The target is a bacterial protein of the carboxymuconolactone decarboxylase family, and the sequence used here may be one domain of it. The binder is a 66-residue minibinder.

Target: MEKKITETKRLLHYTDKSIKEIAVVAALTAMGTATPQLKVHINAALNVGLTPEEISEIMILMSLYAGFPASLNGTFALKEVLEQRGSKK
Starting binder: PESPRDRLLRLEAKILLRLNPASVESLKRIAKVILATIKDEDDLVARVLKRGARAIVDAVDEEEDQ

Modelled complex:
């Protein structure tokens, strides 16, 4: 394992914070029981540089792994966060 | 033409269907209902649901083409 992977993490767009937020968003979406916390972490994911499109890919993946109700709930949470931030996607 | 992202999603669906064979018929039915119900919708929610549902339907169709 090479140290160069860490120095290219900007090119890959995946820092420790962004990796943690991806994992938290996926976990909260799959659980479906903590929508306020999910919205907090969607907002945090956007703040650390994840795009709305990248977050929507998580929700698409959850339609397979967690089922459509969980995916729908997560997508509504994403939609609400985007509307509150004044963006639409 | 199928995008690279949609091809990967179809392959993921194929793996999940093979790992969960008891769920195949219910997932297929749900996916088809979703596609029919929201075919004309183009907002974020509709796009997410259609992407997942399409991947399931396409994966099931591929398995039946044995």
């Amino acid at each position: 394992m090479e140290k160069k992977i860490t120095e290219t993490k900007r090119l890959l767009h995946y820092t420790d914070k962004s990796i943690k937020e991806i994992a938290v968003v996926a976990a909260l979406t799959a659980m479906g029981t903590a929508t306020p916390q999910l919205k907090v972490h969607i907002n945090a994911a956007l703040n650390v540089g994840l795009t709305p499109e990248e977050i929507s890919e998580i929700m698409i993946l959850m339609s397979l792994y967690a089922g459509f109700p969980a995916s729908l709930n997560g997508t509504f949470a994403l939609k609400e966060v985007l509307e509150q931030r004044g963006s639409k996607k | 033409p199928e995008s690279p992202r949609d091809r990967l999603l179809r392959l993921e669906a194929k793996i999940l269907l093979r790992l969960n064979p008891a769920s195949v018929e219910s997932l297929k039915r749900i996916a088809k209902v979703i596609l029919a119900t929201i075919k004309d919708e183009d907002d974020l929610v509709a796009r997410v649901l259609k992407r997942g549902a399409r991947a399931i339907v396409d994966a099931v169709d591929e398995e039946e083409d044995q």

The site is a helical surface on the target. Its middle is largely greasy, with M59, I60, L61, L64, Y65, F68 and L72 along it. Towards one end lie T75, F76, L78, K79 and L82, and E57 adds a negative charge near the other. The binder has three helices to set against this surface. Every structure and every outcome below comes from computation, and nothing has been measured at the bench. Each candidate is one or more replacements made on the best design so far.

The first candidate carries V48I and L49I, neighbours on the binder's helix 3. It ranks worse than the starting design, which stays in place. Neither the start nor this candidate has a binding pose the model is sure of, so contacts can't explain the result. Both replacements keep the side chains greasy, and only their shape and size change.

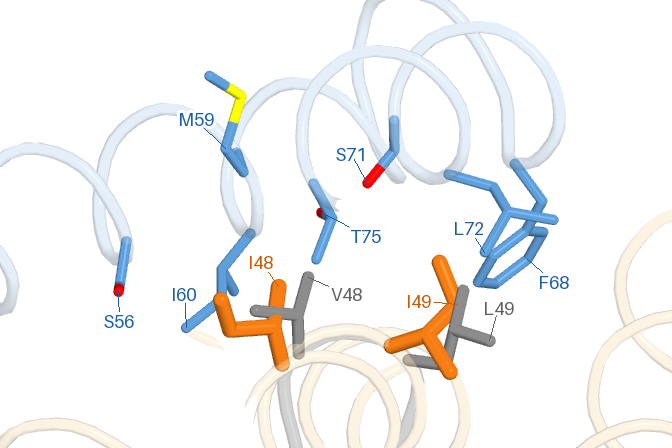
V48I and L49I on the binder, with the old side chains in gray, the new ones in orange and target residues including M59, I60, F68 and L72 in blue. Dashes in these pictures mark polar contacts in a single prediction; the description keeps to bonds found in a majority of the models.

Next comes K28L, on helix 2 of the binder. It is predicted to be strongly beneficial and becomes the best design so far. The complex can now be modelled with a trustworthy pose, yet L28 itself has no lasting contact with the target. Trading a charged lysine for a greasy leucine may help the binder's own helices pack, but the target contacts can't confirm that.

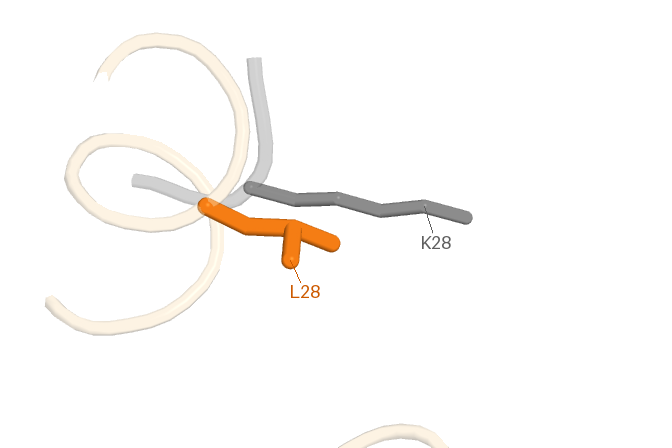
K28L on helix 2 of the binder, with no target residue close enough to be drawn.

A13D and L44W are tried together on that design. The pair ranks far worse, and neither is kept. Before the change, A13 on helix 1 rests against the target's L64, while L44 at the start of helix 3 packs against T75, L78 and K79. Afterwards the model has no reliable pose. A charge facing greasy L64 and a bulkier ring near T75 are both plausible causes, and the pair can't be separated.

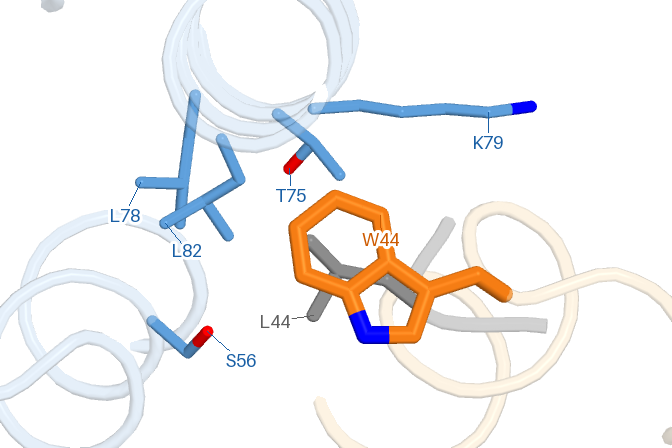
L44W on the binder, near T75, L78 and K79 of the target.

L27R is a single replacement on helix 2. It comes out behind in the prediction, so L27 stays. Leucine packs on the target's L64 and F68, whereas the arginine side chain hydrogen-bonds to the backbone of L64. The binder's L9 gains contact with L64, but the salt bridge between the binder's D43 and the target's K79 disappears. Here, one new polar contact seems not to repay what is lost.

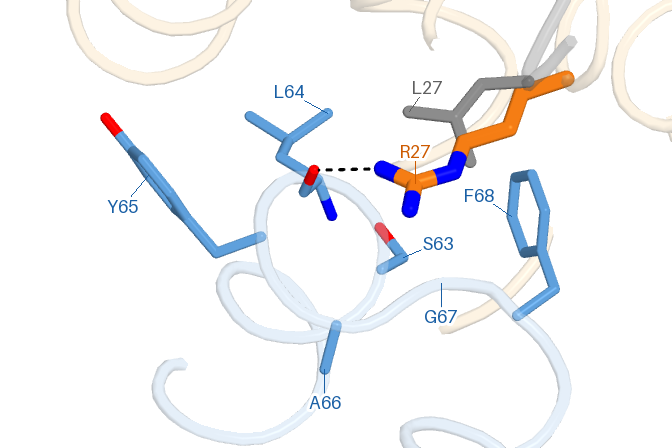
L27R on the binder, beside L64 and F68 of the target.

The next candidate combines I30T on helix 2 with L49M on helix 3. The modelled interface improves, and both replacements are carried forward. Residue 30 touches the target's F68 before and after, so a smaller, more polar side chain still keeps that contact. Residue 49 changes more: leucine only grazes F68 and L72, while methionine packs on S71 and L72. Methionine's longer, flexible chain may reach this patch better, though the gain belongs to the pair.

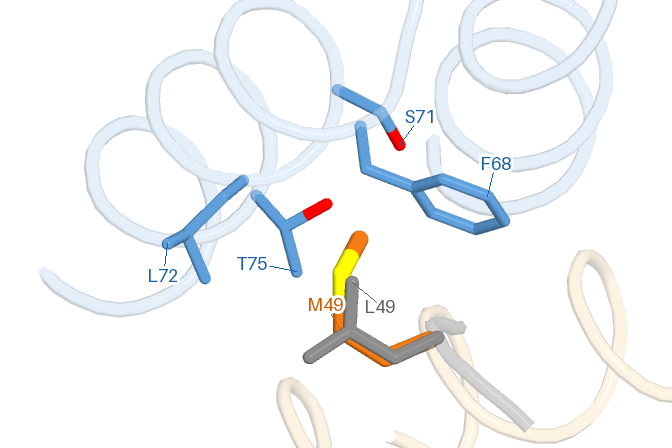
L49M on helix 3 of the binder, near S71 and L72 of the target.

E12Y and A31T follow, on helices 1 and 2. Together they are predicted to be highly deleterious, and the best design so far is unchanged. In that design, E12 packs on L64 and hydrogen-bonds to Y65 of the target, and A31 sits against F68. With both replaced, the pose is no longer dependable. Tyrosine gives up glutamate's charge and adds bulk, which may suit this spot poorly, but A31T could share the blame.

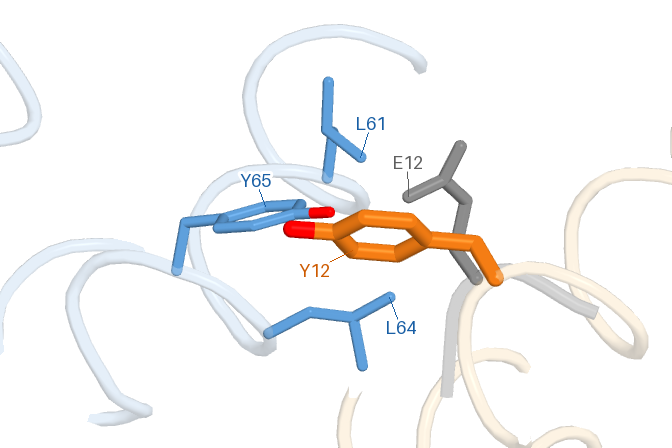
E12Y laid onto the earlier design's pose, near L61, L64 and Y65 of the target.

L16V and I56V trim two greasy side chains, on helices 1 and 3. The candidate ranks worse and is dropped. V16 still packs on the target's L64 and adds Y65. V56, however, hardly reaches L64 and F68, which I56 had packed firmly against, and the binder's L27 also loses its contact with L64. The smaller valine at 56 probably fills less of the space between L64 and F68.

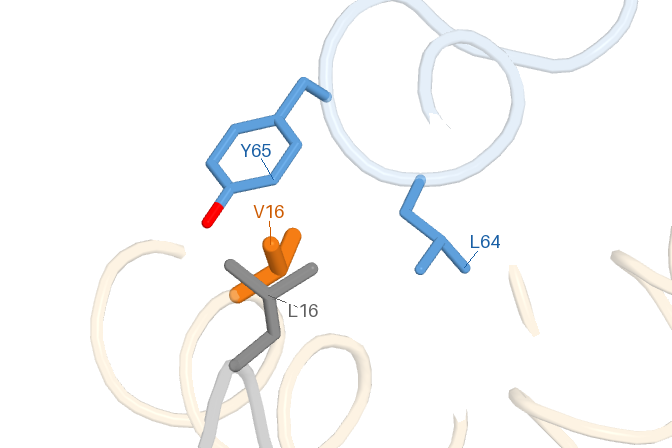
L16V on helix 1 of the binder, beside L64 and Y65 of the target.

T30I and I56T are paired next, the first restoring the isoleucine that began at position 30. The result is far worse in the ranking, and T30 and I56 both remain. T30 had been touching F68, and I56 had been packing on L64 and F68; the new pair leaves no pose to trust. Putting a polar threonine where I56 meets two greasy target residues is a likely weakness, although the test doesn't isolate it.

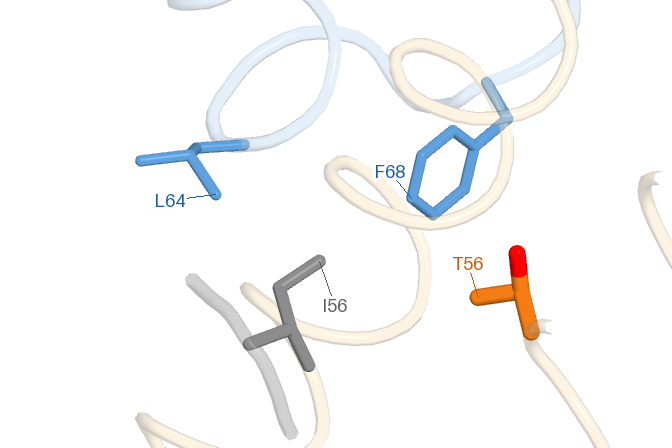
I56T laid onto the earlier design's pose, near L64 and F68 of the target.

D61A and D65A both fall near the far end of helix 3. This candidate ranks better and becomes the best design so far. Neither position has a lasting contact with the target, before or after, so the interface doesn't explain the gain. The tail is crowded with acidic residues, and removing two negative charges may ease repulsion within it.

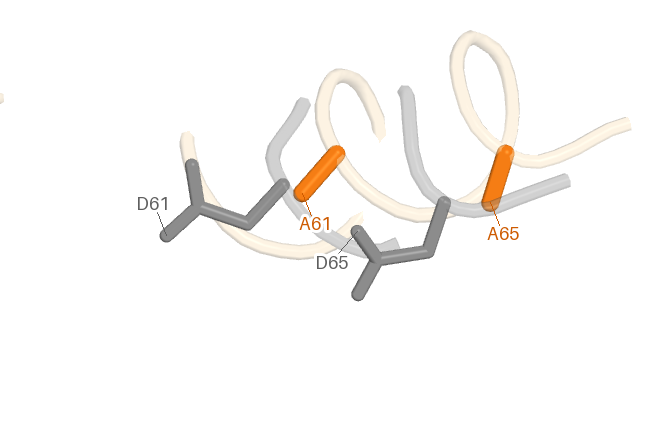
D61A and D65A near the end of helix 3 of the binder, with no target residue close enough to be drawn.

L9V on helix 1 comes together with R51Y on helix 3. The modelled interface deteriorates sharply, and neither replacement is kept. Residue 9 packs on the target's I60 in both versions. R51 does two jobs, pairing its positive charge with E57 and packing on I60, and tyrosine keeps only the second. The lost charge pair is a reasonable suspect, with the shortened residue 9 as a possible contributor.

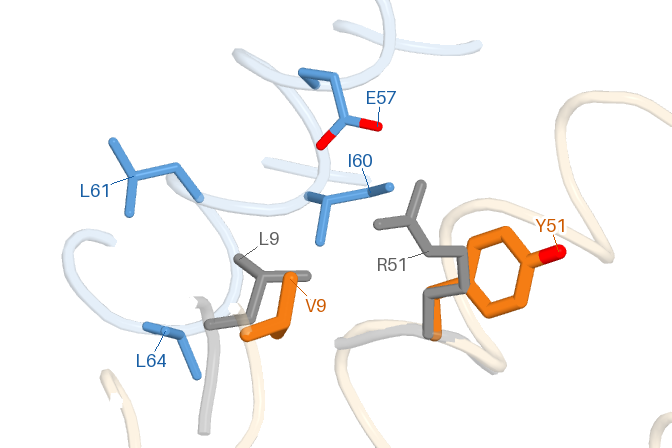
L9V and R51Y on the binder, around E57, I60 and L64 of the target.

L8A, L16T and L27R are now made together, the last of them a replacement already seen alone. This time the candidate comes out ahead in the prediction, and all three are carried forward. A8 has no lasting target contact, just like L8. T16 packs on L64 and Y65, where L16 packed on L64 only. R27 again swaps packing on L64 and F68 for a hydrogen bond to the backbone of L64. Elsewhere, E12 gains L61 and M49 gains F68, while R5 loses its packing on E57 and A31 its contact with F68. The surroundings of residue 27 have changed since its first test, so its effect may depend on them, but no single replacement can claim the gain.

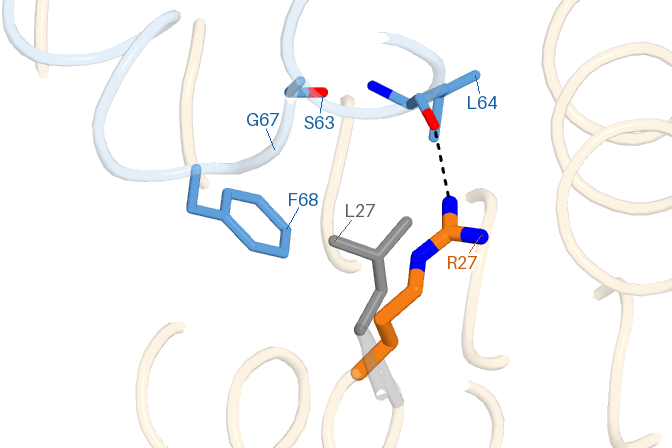
L27R on helix 2 of the binder, near L64 and F68 of the target.

V45R and A53F are both on helix 3. The pair is predicted to be severely deleterious and is left out. V45 packs on the target's T75 and F76, and A53 lightly touches F68; with the replacements, the model can't settle on a pose. A long, charged arginine is a poor match for the greasy face of F76, and a large phenylalanine may crowd the place of a small alanine.

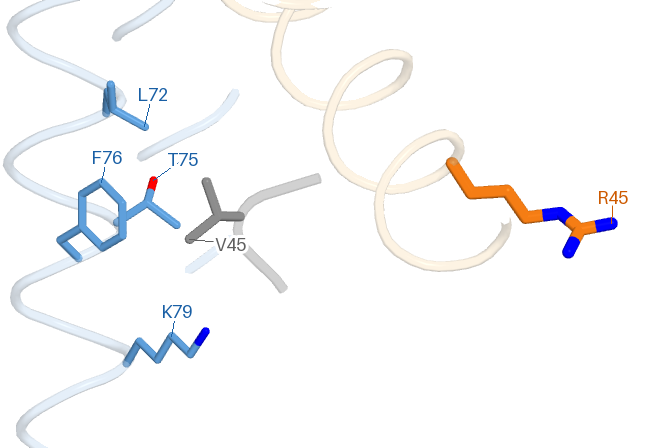
V45R laid onto the earlier design's pose, near T75, F76 and K79 of the target.

E12R, G52H and I56M change three positions at once. The candidate ranks far worse, and E12, G52 and I56 stay. E12 packs on L61 and Y65 and hydrogen-bonds to Y65, G52 lies lightly against I60, S63, L64 and F68, and I56 packs on L64 and F68. None of this survives in a reliable pose. A reversed charge at 12 and a bulky side chain in place of glycine could each do harm.

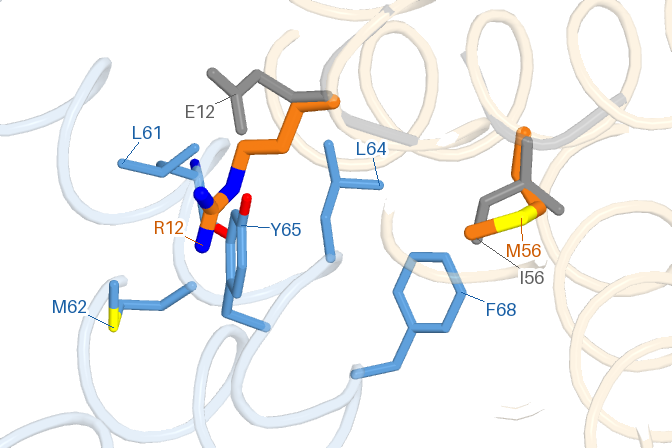
E12R and I56M laid onto the earlier design's pose, near L61, L64, Y65 and F68 of the target.

R27M, L44M and R51Q form another triple. It falls far behind in the prediction, so the best design so far stands. M27 packs on F68 but gives up the hydrogen bond to L64's backbone. M44 keeps the contacts of L44 and adds L82. Q51 still packs on I60, yet its neutral side chain can't maintain the salt bridge with E57, and M49 loses S71. Losing that charge pair may matter most, though the three changes are tangled together.

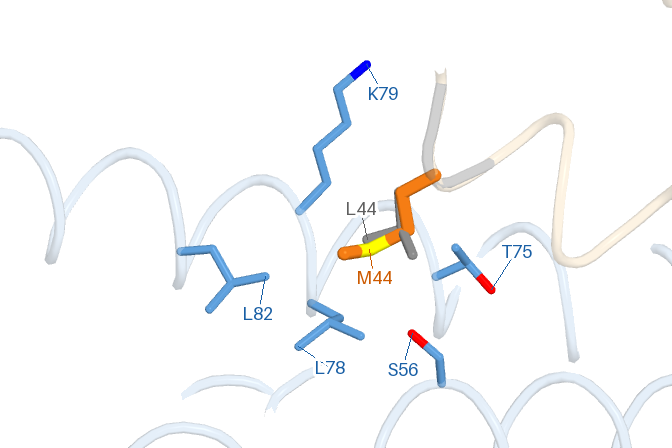
L44M on the binder, among T75, L78, K79 and L82 of the target.

R27Y tests position 27 by itself. It is predicted to be strongly deleterious, and R27 is retained. The tyrosine side chain hydrogen-bonds to the backbone of G67 instead of L64, and packs on G67 and F68. Meanwhile E12 loses L61 and T16 loses L64. The bulky ring finds contacts of its own, but it may disturb those that helix 1 makes.

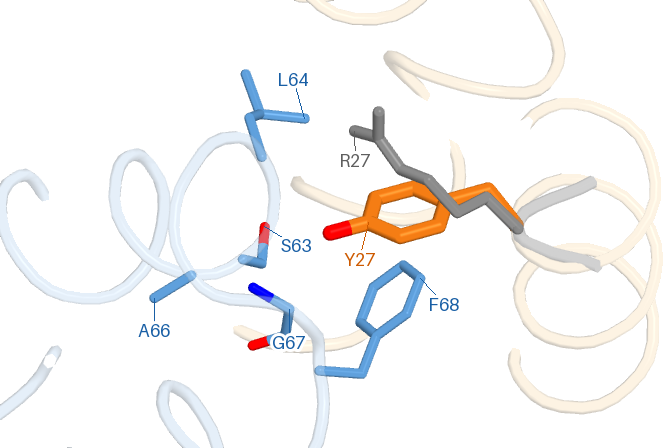
R27Y on helix 2 of the binder, near L64, G67 and F68 of the target.

T16A, T30I and G52A are combined in the next candidate. It ranks far worse, and none of the three is kept. The contacts give little warning: A16 still packs on L64 and Y65, I30 still packs on F68, and A52 now packs on F68 more firmly than G52 did. I15 and L19 even gain Y65, while R27's hydrogen bond moves to the backbone of S63. Extra contact evidently isn't enough, and the contacts leave this drop unexplained.

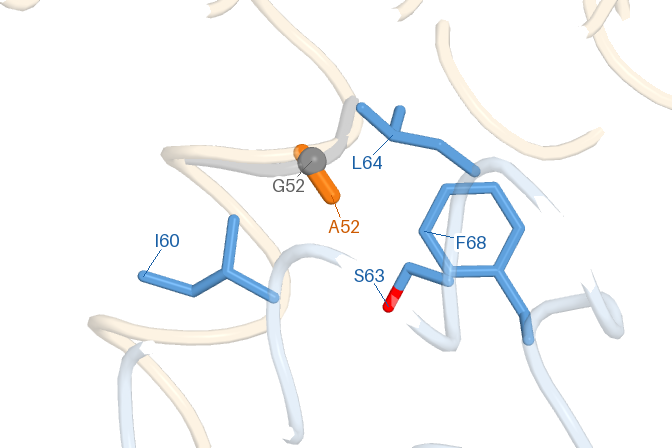
G52A on helix 3 of the binder, near I60, S63, L64 and F68 of the target.

The best design overall is therefore the one that took L8A, L16T and L27R on top of the earlier accepted replacements. It ranks far better than the start, and its modelled pose is confident.

Best binder: PESPRDRALRLEAKITLRLNPASVESRLRTAKVILATIKDEDDLVARVMKRGARAIVDAVAEEEAQ

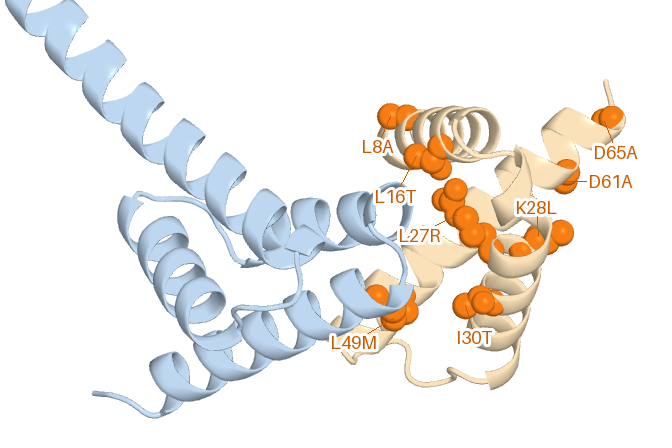
The whole complex, with the target in pale blue, the binder in pale orange and the side chains that differ from the start shown as orange spheres.

What the predictions favor is a greasy core with well-placed charges at its edges. I56 is central, facing L64 and F68: valine, threonine and methionine there all appear in losing candidates, though always with other changes. L9 against I60 and L64, V48 against M59, I60 and T75, and M49 against F68, S71 and L72 extend that core. Near T75, L44 and V45 supply greasy contact, and tryptophan or methionine at 44, or arginine at 45, appear only in losing combinations.

The charged partners deserve equal care. R51 pairs with E57 while packing on I60, and both candidates that drop its charge rank far worse, again alongside other changes. R5 also pairs with E57, and D43 with K79. E12 serves Y65 through packing and a hydrogen bond, and neither tyrosine nor arginine is favored in its place in the combinations tried.

Some positions want restraint. Threonine at 30 keeps contact with F68, and candidates returning it to isoleucine fall behind. Small residues at 13, 52 and 53 look safest, since every candidate enlarging them loses, though never in isolation. Position 27 depends on context: arginine loses alone in an early design and wins later in company, after which tyrosine alone is clearly disfavored. The main things to avoid are bulk or charge forced against the greasy core, loss of the E57 pairing, and the assumption that more contacts must mean a better predicted binder.